User: The target is an EthD domain-containing protein from bacteria.

Target sequence: MVKLIVCAKRKPGITHEEFGRYWRENHGPLVKSVPEFIRHVRKYVQCHIVSNSAPLGSGSDYDGVAELWFDSLDELNKAFNEPRYLEIIRADELKFADLANCVSFVTEEVSIYG

Starting nanobody, numbered sequentially along the chain: EVQLVESGGGLVQPGRSLTLSCAASGFTFRLSLMGWYRQAPGKQRELVAAIVLDETYYADSVKGRFTISRDNAKNSIYLQMNSLRPEDTALYYCARILLWGNNDLNVWGQGTQVTVSS

Predicted starting complex, target first:
Amino acid sequence: MVKLIVCAKRKPGITHEEFGRYWRENHGPLVKSVPEFIRHVRKYVQCHIVSNSAPLGSGSDYDGVAELWFDSLDELNKAFNEPRYLEIIRADELKFADLANCVSFVTEEVSIYG
Amino acid sequence: EVQLVESGGGLVQPGRSLTLSCAASGFTFRLSLMGWYRQAPGKQRELVAAIVLDETYYADSVKGRFTISRDNAKNSIYLQMNSLRPEDTALYYCARILLWGNNDLNVWGQGTQVTVSS
Repeated sequence: MVKLIVCAKRKPGITHEEFGRYWRENHGPLVKSVPEFIRHVRKYVQCHIVSNSAPLGSGSDYDGVAELWFDSLDELNKAFNEPRYLEIIRADELKFADLANCVSFVTEEVSIYG
Repeated sequence: EVQLVESGGGLVQPGRSLTLSCAASGFTFRLSLMGWYRQAPGKQRELVAAIVLDETYYADSVKGRFTISRDNAKNSIYLQMNSLRPEDTALYYCARILLWGNNDLNVWGQGTQVTVSS
């Protein structure tokens, strides 16, 4: 099982609050509504940032962190190569996110406590 | 098999123009996120421009000078580079981008050298 982490910045011209509202109320439900994509996803969580302090001084501000779980790297690759992902979900990302300034990581989650 | 072949690089004087081409095969081109990256000696590879559907993106350092375009009939993307500067000197790579902000999942071409000098 692999976990995708995406750190997202809002599109220029909108506020952090506008980004969060659109992401939660429009984009999240849209992602859930695309069977061709969501069938590959075990879990999808939106982390809405409430404190933007950089750990060691100045840094880039992000507006949210997306977390998606997949059974394997192969399933992750299949999900993001789905034509319906590109047509519907990617197109909607362009409405609120500054995609060129987002970063992402493919990770293995290790539970230490909880 | 996915393949990307760049062409059009060369040696040019500052202020001149070049057009890079990238021919793609082995995947559904029309819907793919495609981009141009560059790597100067001793530097990390950086995104220059990207295109998906009708949307384009540019690095601040090239905005207004470079234009990315695509021809779905030819399975190709292009980079028109105007007003070239010495700092644009780099090996330019075509990429099929899977995920924004994660270069480890990109498919890369072999690169085409652009050198801008007097």

Reply: Every structure and binding outcome discussed here is a computational prediction, not a measurement.

User: What does L31I in the nanobody's CDR1 do as a first step?

Reply: It leaves predicted binding about the same, so the starting design remains the parent. Leu31 rests against target Leu86 and Glu87, and isoleucine keeps both contacts while also reaching Pro83. This helical surface seems to accept either hydrophobic shape.

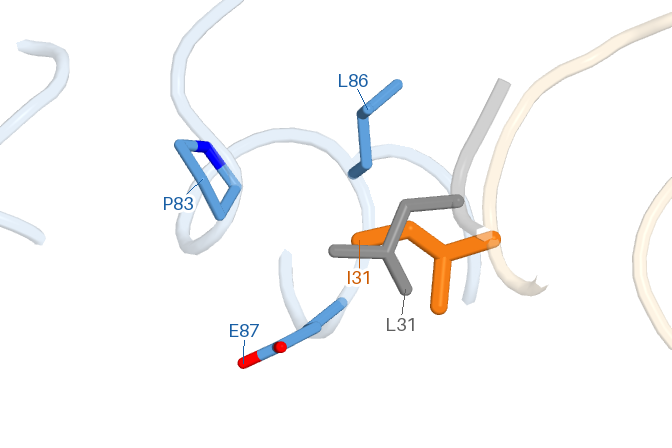
L31I beside target Pro83, Leu86 and Glu87, with the old side chain gray, the new one orange and target residues blue. In every panel, a dashed line is a polar contact in that particular model; the description keeps to bonds found in a majority of the models.

User: What about L53V/E55D/R96A/W100L, across CDR2 and CDR3?

Reply: This variant is predicted to bind worse and is dropped. Leu100 keeps the backbone hydrogen bond to target Ser104 but loses tryptophan's contact with target Leu99. Glu55 lay against target Leu94, whereas Asp55 sits near target Asp98, where the like charges may repel. Ala96 gives up a faint contact with target Asn81. New contacts, including Val53 against target Leu94, apparently do not compensate.

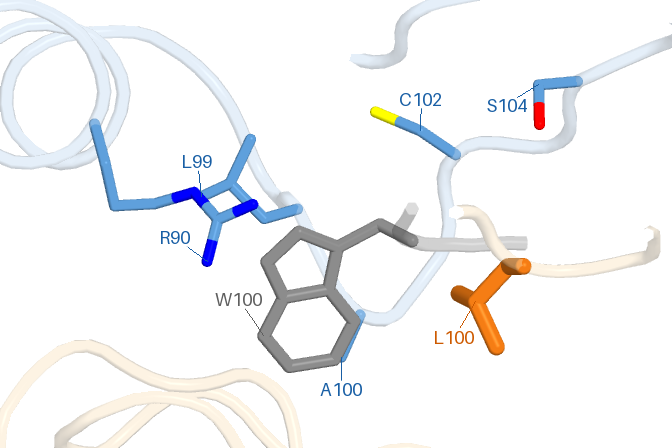
W100L with target Arg90, Leu99, Ala100, Cys102 and Ser104.

User: How does F29V/L33T/I97N/D104G fare?

Reply: It ranks lower, and the parent stays. Thr33 in CDR1 gains a hydrogen bond to target Arg90. In CDR3, Asn97 and Gly104 only graze the target, and Val29 in CDR1 makes no stable contact. Binder Trp100 trades its contact with target Ala100 for a hydrogen bond to Glu93. These changes do not clearly explain the decline.

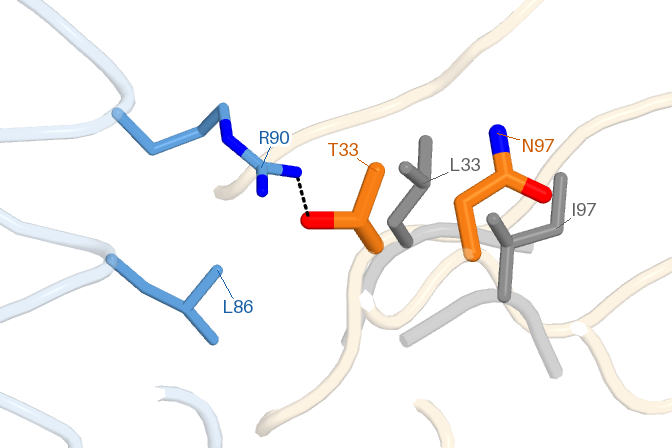
L33T and I97N near target Leu86 and Arg90.

User: The next step is Y57W/R96T/L99M/N102H. What happens?

Reply: It is predicted to impair binding severely and is discarded. In the parent, Tyr57 of CDR2 lies against target Ala100, and Leu99 of CDR3 meets target Leu4 and Phe80, while binder Arg96 and Asn102 make only glancing contacts. The variant cannot be placed reliably on the target, so the responsible mutation is unclear.

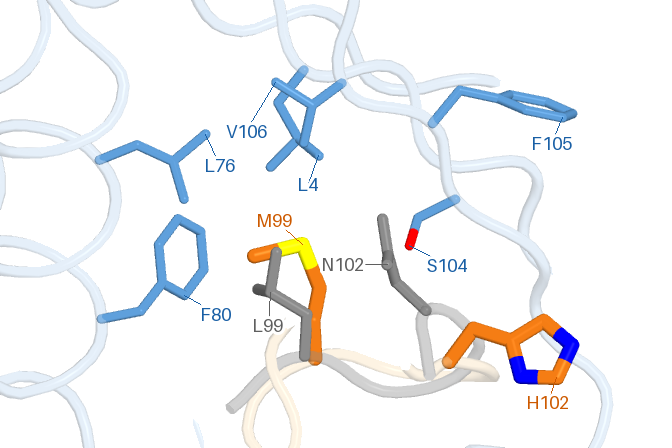
L99M and N102H with target Leu4, Leu76, Phe80 and Ser104 to Val106.

User: And F29V/L31T/L98I/L99G?

Reply: The modelled interaction gets much weaker, so none of these carries forward. The parent's leucines all touch the target: Leu31 at Leu86 and Glu87, Leu98 at Asn77 and Phe80, and Leu99 at Leu4 and Phe80. Shrinking or reshaping them together plausibly removes hydrophobic anchoring, though the variant has no dependable bound structure to show this.

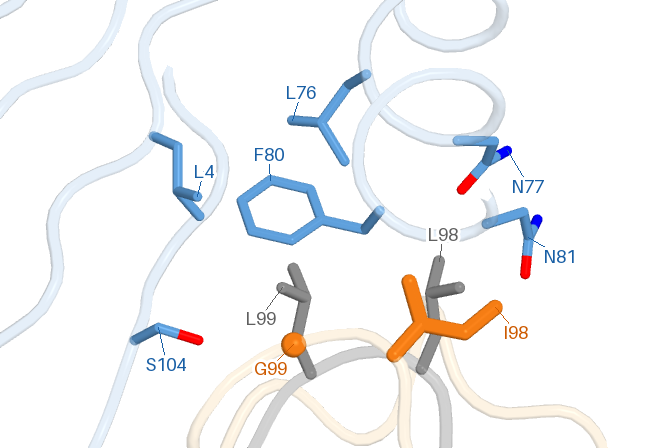
L98I and L99G among target Leu4, Leu76, Asn77, Phe80 and Asn81.

User: What comes of I97Q/L98I/G101S/N102G, all in CDR3?

Reply: It ranks far lower and is set aside. Binder Leu98 originally sits against a target helix, while Gly101 and Asn102 brush the stretch from target Cys102 to Val106. No trustworthy binding mode emerges afterward. Moving a glycine within the loop may alter the shapes it can adopt, but this step isolates no cause.

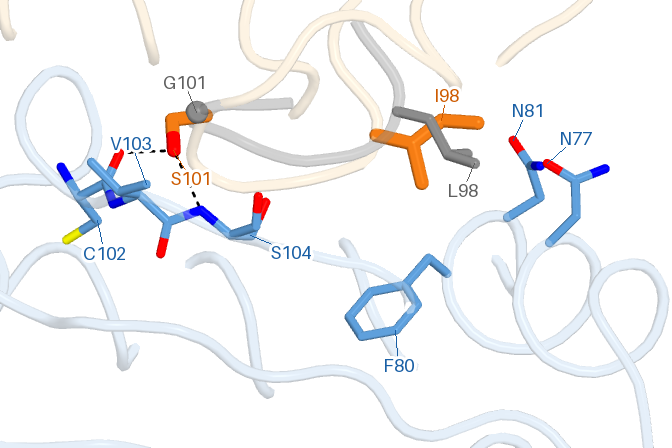
L98I and G101S with target Asn77, Phe80, Asn81 and Cys102 to Ser104.

User: What does L99K do alone?

Reply: It is predicted to impair binding, so leucine stays. Lysine keeps target Phe80, exchanges Leu4 for Val6, and adds a hydrogen bond to Tyr85 and a salt bridge to Glu93. However, it also approaches the positive target Arg90. That repulsion, plus the cost of stripping water from a charge in hydrophobic surroundings, probably outweighs the new bonds.

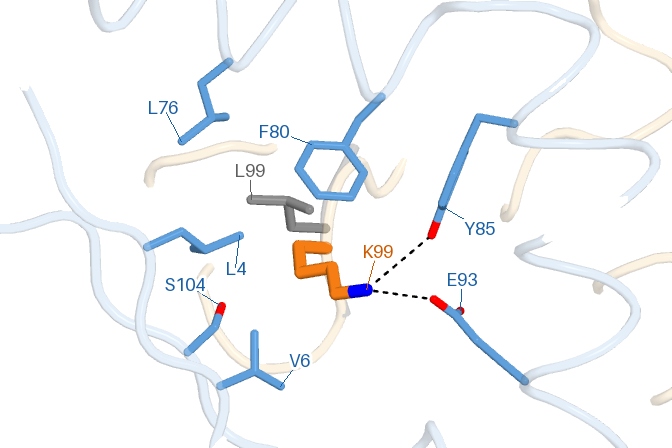
L99K among target Leu4, Val6, Phe80, Tyr85 and Glu93.

User: How about L31I/L33F/I97K/W100I?

Reply: This design is predicted to bind better and becomes the parent. Ile100 keeps target Leu99 and the backbone hydrogen bond to Ser104, and touches target Cys102 in place of Ala100. Binder Ile31 retains its partners, Phe33 only skims target Arg90, and Lys97 has no lasting contact. Elsewhere, binder Glu55 forms a salt bridge with target Lys11, and binder Leu99 reaches target Leu76. CDR3 may be seated more snugly, but the credit belongs to the combination.

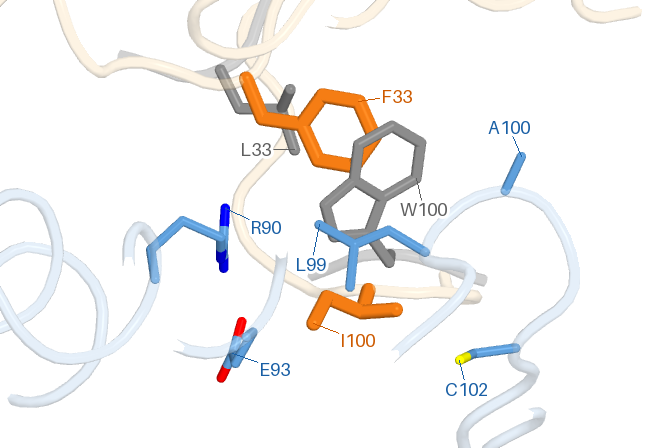
W100I and L33F with target Arg90, Glu93, Leu99, Ala100 and Cys102.

User: What follows from L99F/I100V?

Reply: Predicted binding is much worse, and the parent stands. Binder Leu99 fits against target Leu4, Leu76 and Phe80, and Ile100 against target Leu99 and Cys102. The variant has no reliable placement. Phenylalanine may crowd the first site or valine may underfill the second.

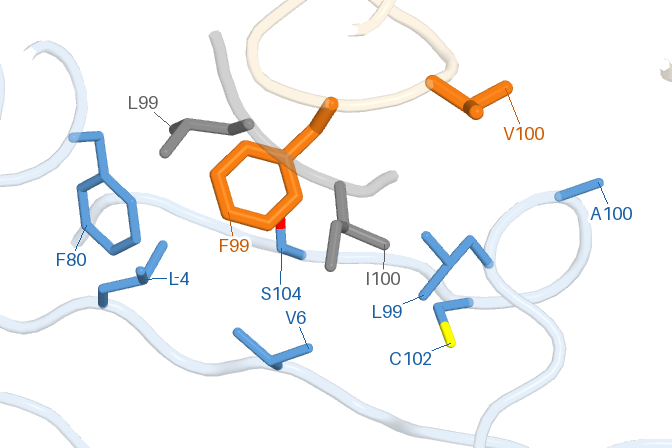
I100V and L99F laid onto the parent's pose, near target Leu4, Val6, Phe80, Leu99 and Cys102.

User: What is the effect of L53H/D54G in CDR2?

Reply: The modelled interaction gets stronger, and both mutations carry forward. His53 preserves the contacts that leucine makes in this parent with target Ala91 and Leu94, and adds a hydrogen bond to the backbone of target Leu86. A ring that can both pack and hydrogen-bond seems suited to this spot. Binder position 54 has no stable contact before or after, though glycine could ease the turn. Binder Ile100 also gains target Val6.

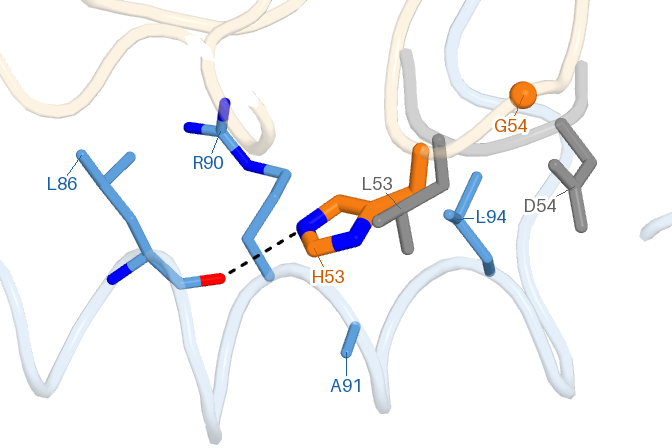
L53H and D54G beside target Leu86, Arg90, Ala91 and Leu94.

User: And N102P in CDR3?

Reply: It ranks far below the parent and is dropped. Asn102 lies against target Ser104 and hydrogen-bonds to its backbone, and proline does neither. Binder Gly101 also loses its backbone bond with Ser104, and Ile100 loses target Val6. Proline's rigid ring and missing amide hydrogen probably disrupt the loop's pairing with this target strand.

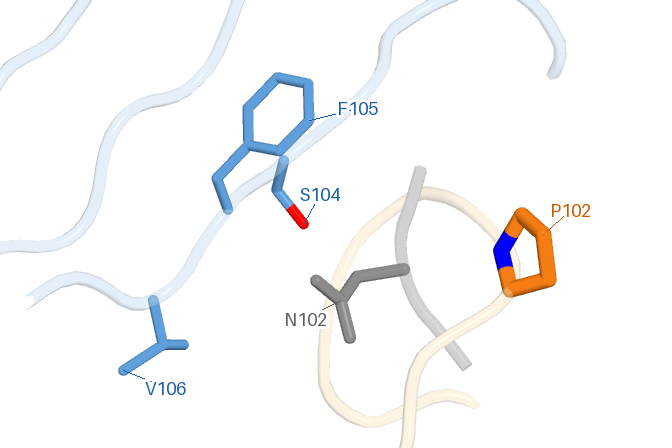
N102P next to target Ser104, Phe105 and Val106.

User: How does I31K/N102S compare?

Reply: Predicted binding is essentially unchanged, so the parent is kept. Lys31 holds on to target Leu86 but not Glu87. Ser102 still rests on target Ser104, without the hydrogen bond. That bond therefore looks dispensable, suggesting that proline's harm comes mainly from disturbing the loop.

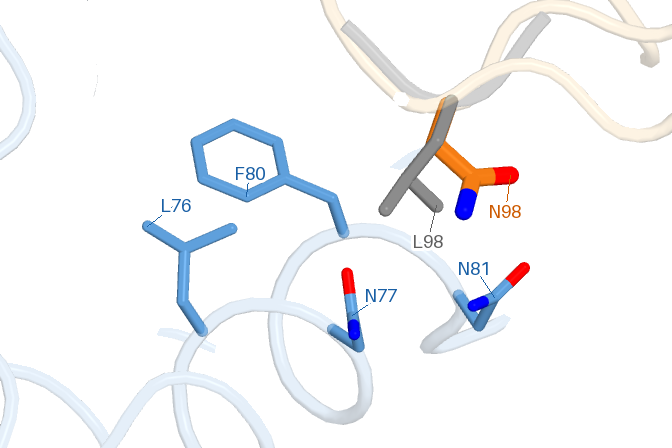
L98N with target Leu76, Asn77, Phe80 and Asn81.

User: That skips a step: L98N comes between N102P and I31K/N102S, on the same parent. What does it do?

Reply: L98N is predicted to impair binding greatly and is not kept. The backbone hydrogen bond to target Arg90 survives, but the packing against target Asn77 and Phe80 disappears, as does a salt bridge between binder Arg30 and target Glu87. A polar amide is probably a poor substitute for leucine against an aromatic ring. I31K/N102S then follows from the unchanged parent, with the neutral outcome just described.

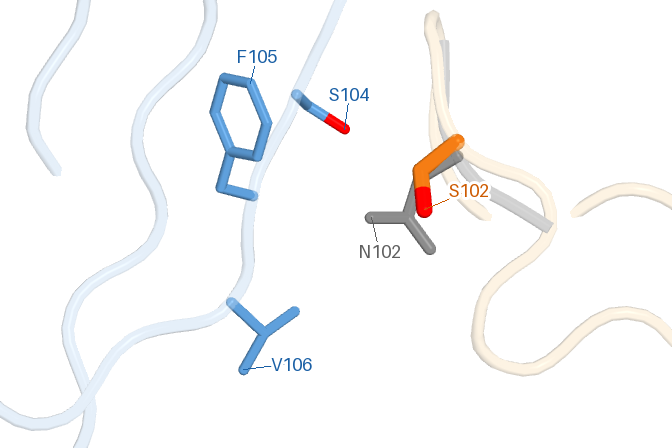
N102S next to target Ser104, Phe105 and Val106.

User: What happens with G101S?

Reply: The modelled interaction becomes far weaker, so glycine stays. Binder Gly101 pairs backbone to backbone with target Ser104, and with serine no reliable complex is predicted. The position may need backbone angles that favor glycine, or lack room for a side chain. Either would fit the earlier CDR3 combination containing G101S.

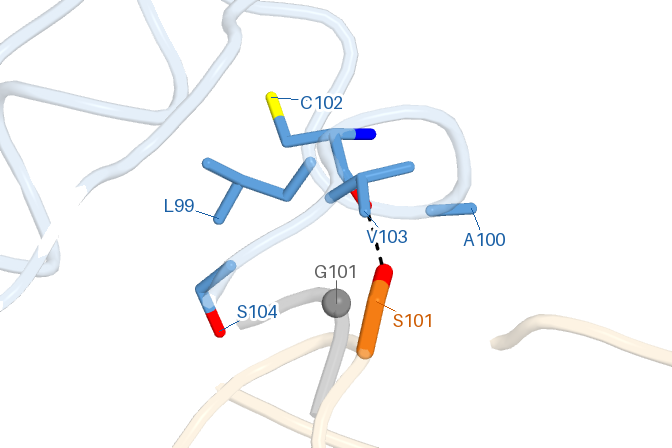
G101S near target Leu99, Ala100 and Cys102 to Ser104.

User: What about F29V by itself?

Reply: It is predicted to improve binding and gives the new parent. Neither phenylalanine nor valine at this CDR1 position makes a stable target contact, so the contacts do not explain the gain. An effect on loop shape is possible. The earlier, lower-ranking variants with F29V had a different parent and other mutations that could mask a benefit.

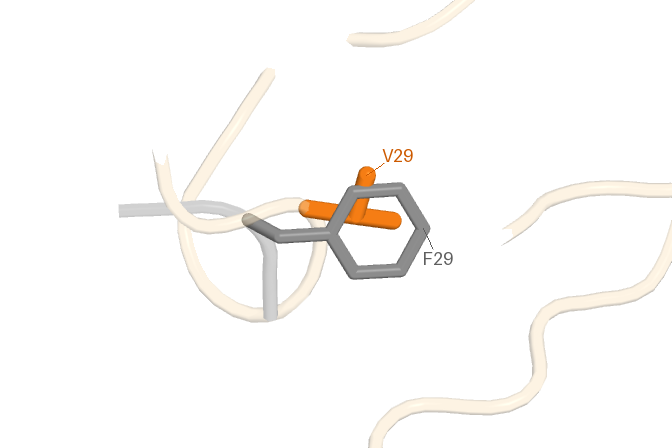
F29V, with no target residue close enough to be drawn.

User: And L98I by itself?

Reply: This variant is predicted to bind much worse and is discarded. Leu98 packs against target Asn77 and Phe80 and bonds through its backbone to Arg90, whereas isoleucine only grazes them. Binder Gly101 and Asn102 also lose their hold on target Ser104. Branching next to the backbone probably shifts the loop, which may also contribute to both earlier losses involving L98I.

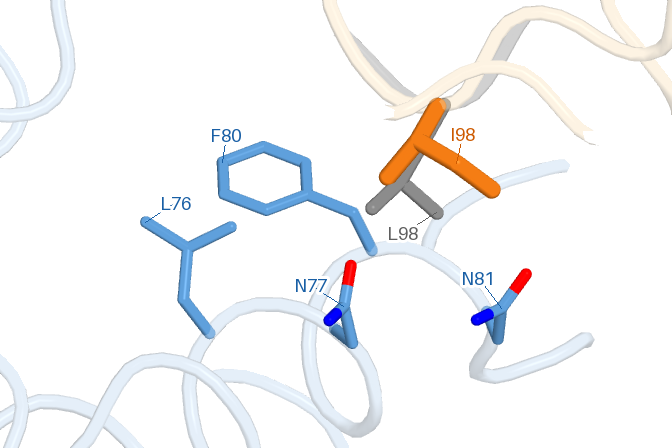
L98I with target Leu76, Asn77, Phe80 and Asn81.

User: Which design ranks highest overall?

Reply: The one carrying F29V/L31I/L33F/L53H/D54G/I97K/W100I. It is predicted to bind far better than the start, with a confidently modelled interface.

Final sequence: EVQLVESGGGLVQPGRSLTLSCAASGFTVRISFMGWYRQAPGKQRELVAAIVHGETYYADSVKGRFTISRDNAKNSIYLQMNSLRPEDTALYYCARKLLIGNNDLNVWGQGTQVTVSS

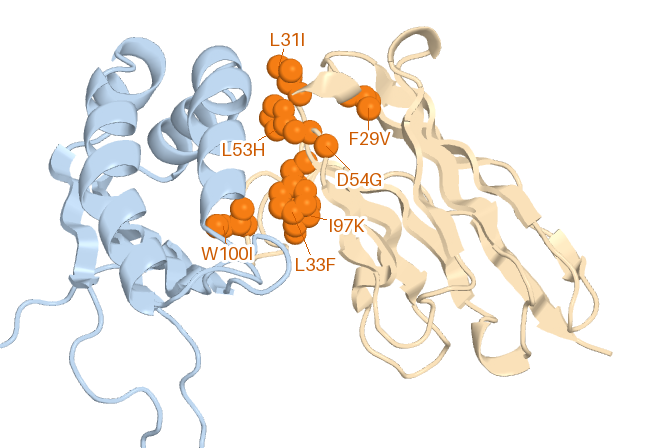
The whole final complex, with the target pale blue, the binder pale orange and side chains that differ from the start as orange spheres.

User: What does this target want from a binder?

Reply: The predictions favor a precisely shaped, aliphatic CDR3: Leu98 against target Asn77 and Phe80, Leu99 against target Leu4, Leu76 and Phe80, and Ile100 against target Val6, Leu99 and Cys102. Glycine at binder position 101 pairs with the backbone of target Ser104, with asparagine or serine following it.

On the neighboring helical surface, they favor binder His53, introduced with Gly54, bonding to target Leu86 and touching Ala91 and Leu94. Binder position 31 is more tolerant, and valine is favored at 29 without direct contact.

They argue against a polar or beta-branched replacement at binder position 98, a positive charge at 99, a side chain at 101 and proline at 102. Extra hydrogen bonds or salt bridges do not by themselves ensure better predicted binding.